A binder for this site on the hydrogenase maturation factor HypC, from Azotobacter chroococcum mcd 1, has to cover a leucine-rich helix and the strands beside it while accommodating the charged and polar side chains among them. All structures and binding effects here, however plausible, are computed rather than measured.

Target sequence: MCLAIPVRIEELLDEQSAVACIGGLRKTINVALLDDLKVGDYVILHVGFALQKLDEAEARRTLALLAELGQLAEAEQAAQGDAS

Starting minibinder, 94 residues: HSAYEEARRRRTIQLFIALLINIIIYLETGDEEVKRIIDENLKELKELGFGDIADRIRRDVEILAKEPDKEKAVRIALDKMEENLRILKRRLAQ

This is the structural model for those sequences.
Amino acid sequence: MCLAIPVRIEELLDEQSAVACIGGLRKTINVALLDDLKVGDYVILHVGFALQKLDEAEARRTLALLAELGQLAEAEQAAQGDAS
Amino acid sequence: HSAYEEARRRRTIQLFIALLINIIIYLETGDEEVKRIIDENLKELKELGFGDIADRIRRDVEILAKEPDKEKAVRIALDKMEENLRILKRRLAQ
């Protein structure tokens, strides 16, 4: 399953590459499809490519809903039981 | 209790995630390939027993796609998806 997620640009490396924070990890993503990116911009990331800039308020609301969904998914996984 | 029910719940959550993201992309871009993915996800959501939510989302997306103010359309879509999430959370708590 391929998901597209909103991510915040943390660092611009060159015209084709930027660093974003995804799930608490810094990852390099391809930004070649977008122009005039700045640190702090939000973009939709799909299969390693940034596809679209997002309005900051929309991105923050989307991330909040995704966080709620992620918490539900983790709770469902924890109910499956993993031995430590 | 049932491995099937646990898998069904997990898949439903995954579909909500995909729908949330793809609805935003569709409303911003008008990309008909994204709309096709939304329709496929809604069909699966209905097959998993959430046809009422799936039908609401389909109607809402169709209305909002015609809204000329894209920022307004996305804001309304987020309101609707938040409401649908509250419904999902209640069903998962049971």

## Variant 1: Q14L

Binder Q14 lies in helix 1, with unknown contacts because the starting design cannot be placed reliably on HypC. Introduced into this first parent, Q14L produces a predicted loss in binding. The variant's placement is also uncertain, so contacts offer no explanation, and the parent stays.

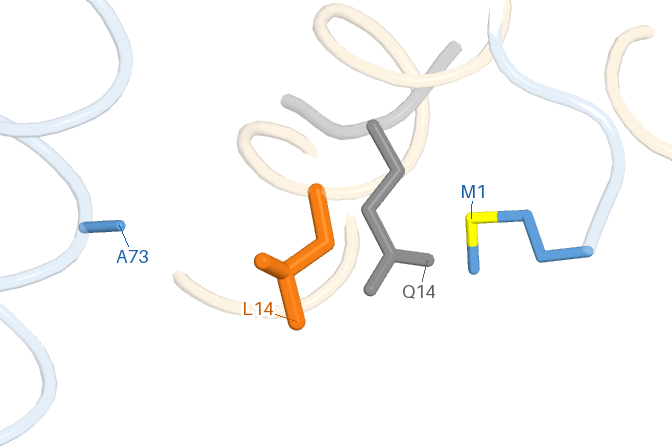
Q14L with target M1 and A73, showing the old side chain in gray, the new in orange and target residues in blue. The close-ups each come from a single predicted structure, whose polar contacts are dashed; only those that persist from model to model count as bonds in the text.

## Variant 2: Q14V+E71K+L78E

These substitutions span binder helices 1 and 4, at positions with no assignable partners. Modeling suggests that the binder loses affinity. No dependable complex emerges to separate the three effects, and none is kept.

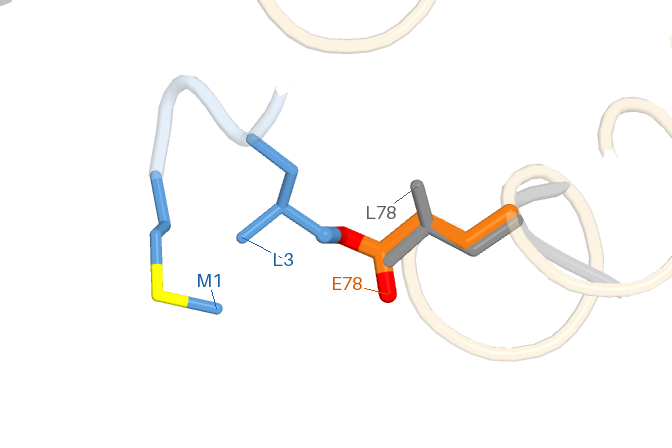
L78E with target M1 and L3, the old binder overlaid on the new pose.

## Variant 3: E6Q+A18F+L88F

This set removes a charge from helix 1 and adds phenylalanines to helices 1 and 4, again without known contacts. The predicted effect on binding is neutral. The binding mode remains unresolved, and the parent is unchanged.

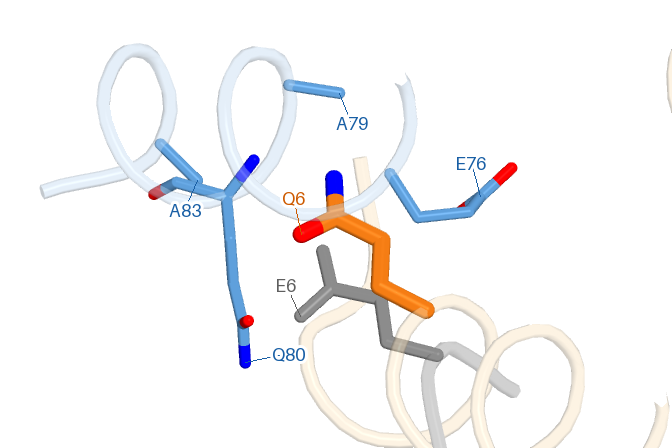
E6Q with target E76, A79, Q80 and A83.

## Variant 4: E6S

Binder E6, its partners still undefined, becomes a small, uncharged serine. The binder bearing E6S is predicted to engage the target more tightly than the parent does, and replaces it.

A credible complex now appears, with S6 against target Q80. Relief of repulsion from target E76 may contribute. However, E6Q also removed the charge, without a gain in its three-substitution set, so small size may matter too.

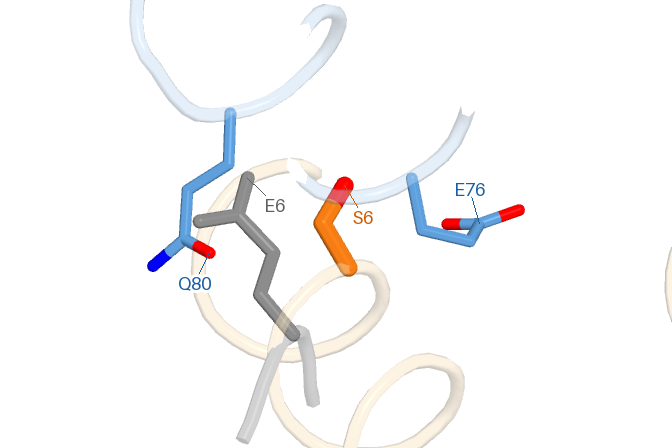
E6S with target E76 and Q80.

## Variant 5: I13M+I17L+E71H

In helix 1, binder I13 touches target L69, L72, A73 and E76, and I17 touches target L3 and L69. In helix 4, E71 grazes target E58. Predicted affinity: worsened.

The complex becomes uncertain again, and the set is dropped. Reshaping two side chains on the target's leucines may spoil the fit, though E71H could also contribute.

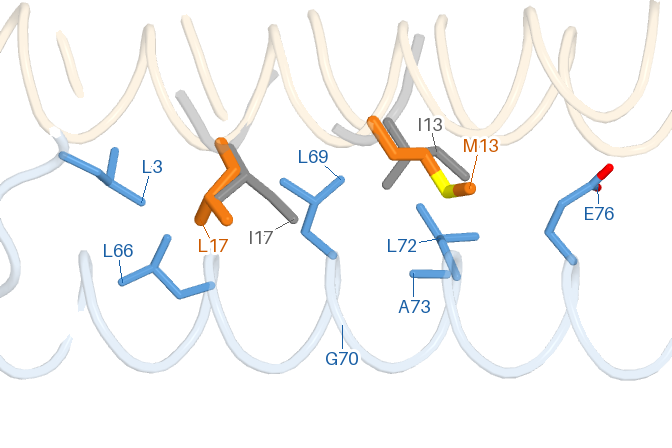
I13M+I17L with target L3, L66, L69, L72, A73 and E76.

## Variant 6: S6Y+I21W+I24L

Along helix 1, binder S6 meets target Q80, I21 meets target A4 and L66, and I24 meets target I44 and T62. In this model, the substitutions appear to leave the binder worse at binding.

No reliable placement survives, and the parent stays. The two large aromatic rings may crowd the interface, but their effects cannot be separated from that of I24L.

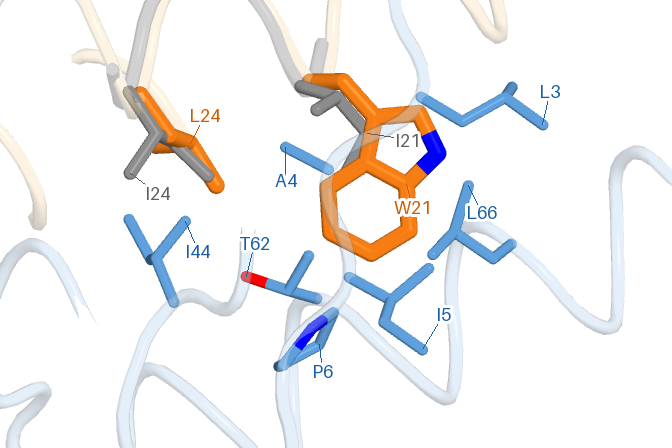
I21W+I24L with target A4, I44, T62, L66 and neighbors.

## Variant 7: I17A+E28Q+L85K

Binder I17 rests on target L3 and L69, E28 on target Q52, and L85, in helix 4, on target E68 and L69. Introduced into the parent, the set produces a large predicted gain in binding and is carried forward.

K85 forms a salt bridge with target E68 and lies against L65, a suitable use of lysine's charged tip and hydrocarbon stem. Q28 keeps its contact and hydrogen-bonds to the backbone of target K53. A17 only brushes the target, while binder L20 and I21 newly reach target T62 and P6, respectively. Better polar pairing plausibly helps, although no substitution is isolated.

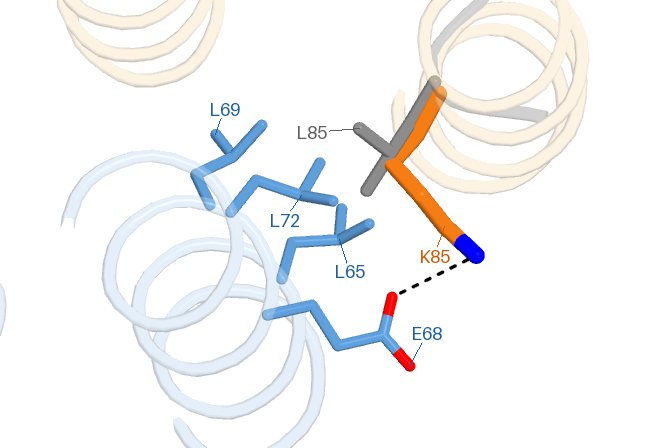
L85K with target L65, E68, L69 and L72.

## Variant 8: I21L+I24L+I37D

Binder I21 contacts target L3, A4, P6 and L66, and I24 contacts target T62. I37, in helix 2, has no consistent target partner. Modeling suggests that the binder loses affinity, so the parent stays.

L21 gives up target L3. L24 still meets target T62, but binder L20 and L78 no longer do. Binder R9 also loses its salt bridge to target E76. These losses may outweigh new contacts made by binder S6 and N41.

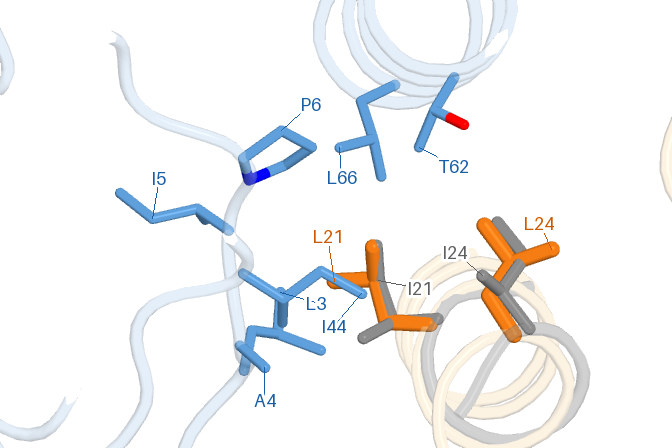
I21L+I24L with target L3, A4, P6, T62 and L66.

## Variant 9: I13L+I21L+I24L

The same two leucine substitutions now accompany one at binder I13, which lies against target L69, L72 and A73. The predicted effect on binding is strongly detrimental, and the set is discarded.

L13 loses target L69, L21 trades target L3 and P6 for I5, and binder L20 again leaves target T62. Leucine branches farther from the backbone than isoleucine, so equal size need not give equal fit. The larger loss suggests that shape matters at position 13, though this set also lacks I37D.

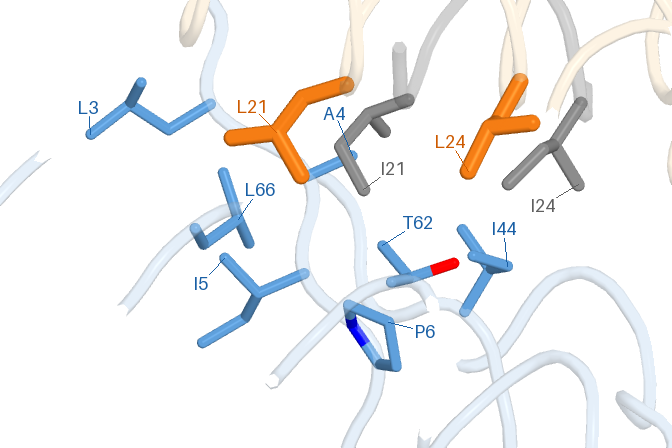
I21L+I24L with target L3, I5, P6, T62 and L66.

## Variant 10: L19I+I24L+R86K

Binder I24 touches target T62, whereas L19 in helix 1 and R86 in helix 4 make no lasting target contact. Computed affinity: worsened. The parent stays.

I19 and K86 remain off the interface. L24 keeps target T62, yet binder L20 loses it once more. Every variant containing I24L has fallen behind its parent, which implicates leucine here in disturbing nearby packing, without proving it.

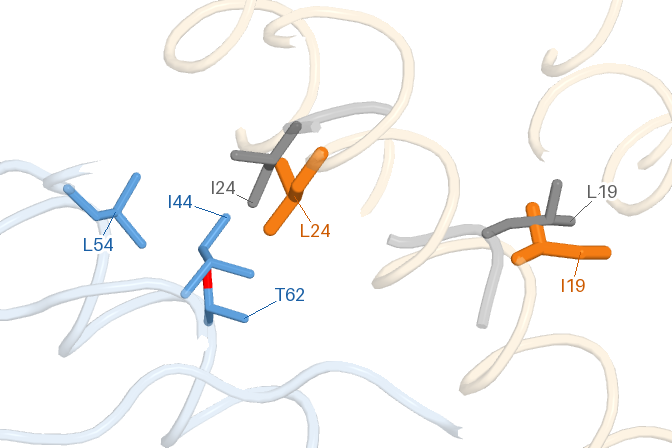
I24L+L19I with target I44, L54 and T62.

## Variant 11: I21L+I25H+I37D

Binder I21 sits against target L3, A4, P6 and L66, I25 in helix 1 touches target I44, and I37 lacks a stable target partner. In this model, the set appears to leave the binder much better at binding, and it becomes the parent.

H25 lies against target A4, H46 and L51, L21 meets target L3, I5 and L66, and D37 reaches target M1. Variant 8 shares I21L+I37D, so the difference lies in adding H25, retaining I24, or both. Histidine's flat, polar ring may suit this partly polar strand surface.

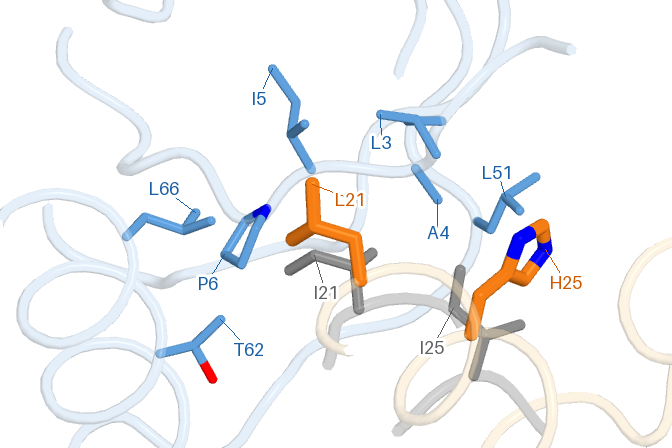
I21L+I25H with target L3, A4, I5, L51 and L66.

## Variant 12: A17I

Binder A17, in glancing contact with target L66 and L69, reverts to isoleucine. The variant is predicted to engage the target about as tightly as the parent does, so alanine stays.

I17 settles against target L69, while contacts elsewhere are both gained and lost. Either size seems acceptable, hinting that variant 7 owes more to E28Q, L85K or both.

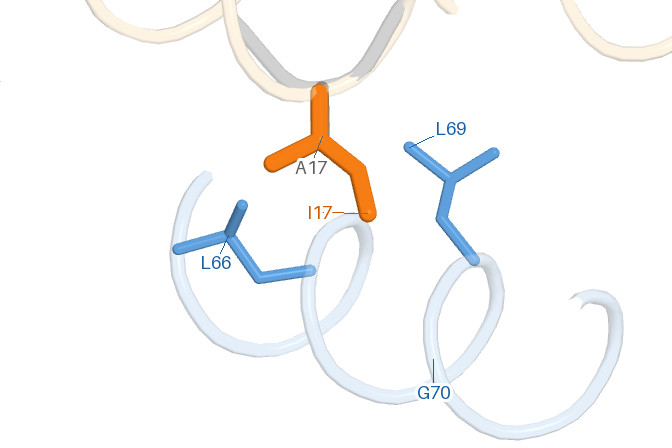
A17I with target L66, L69 and G70.

## Variant 13: A3T

Binder A3, near the start of helix 1, touches target Q80. Introduced into the parent, A3T produces no net change in predicted binding and is not kept.

T3 retains the same partner. Helix 4 gains salt bridges as binder S6 and R10 lose contacts, changes that may offset each other.

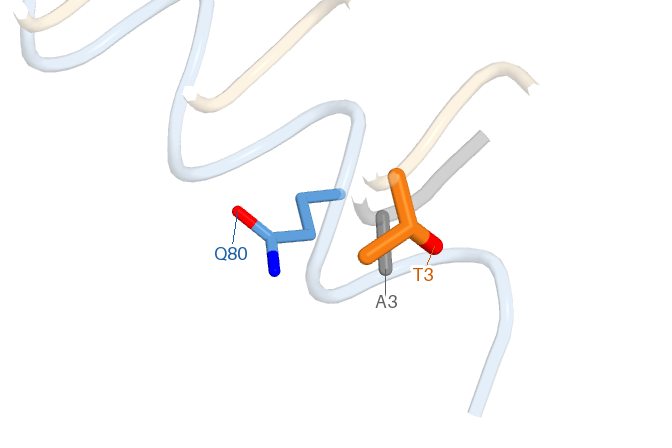
A3T with target Q80.

## Variant 14: R75W

Binder R75, in helix 4, only skims target E58 and R61. Modeling suggests that, upon R75W, the binder loses affinity, so arginine stays.

W75 lies against target A57, E58 and R61, while binder E71 comes close to the like-charged target D55. Covering charged groups with a largely nonpolar ring, together with that repulsion, may cost more than the added packing returns.

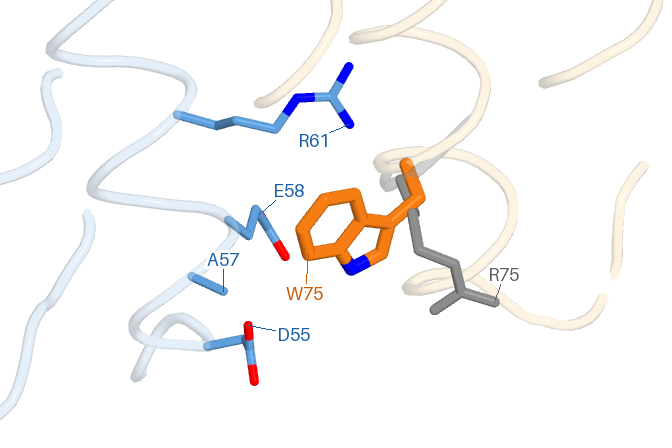
R75W with target D55, A57, E58 and R61.

## Final design

The best design is variant 11, carrying E6S+I17A+I21L+I25H+E28Q+I37D+L85K, with a confidently modeled interface and far better predicted binding than the start.

Final sequence: HSAYESARRRRTIQLFAALLLNIIHYLQTGDEEVKRDIDENLKELKELGFGDIADRIRRDVEILAKEPDKEKAVRIALDKMEENKRILKRRLAQ

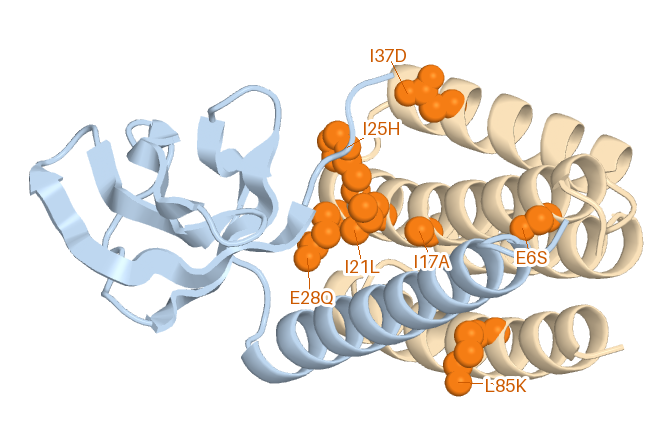
The final complex, with the target pale blue, the binder pale orange and side chains that differ from the start as orange spheres.

## What the predictions favor

The predictions favor a hydrophobic stripe on binder helix 1, where I13, F16, L20, L21 and I24 cover the target helix from T62 to A73. Isoleucine appears preferable at 13 and 24, while 17 accepts alanine or isoleucine. Toward the target's strands, the favored combination places polar H25 and Q28.

Around this core, polar partners match. A small, neutral S6 and the arginines R9 and R10 face target E76, Q77 and Q80. On helix 4, binder D79 and E82 pair with target R61, and K85 pairs with target E68, beside packing from binder L78.

The models disfavor glutamate at binder position 6 and tryptophan at 75. On evidence from combined substitutions only, they also disfavor leucine at 24, leucine or methionine at 13, and bulky aromatics at 6 and 21.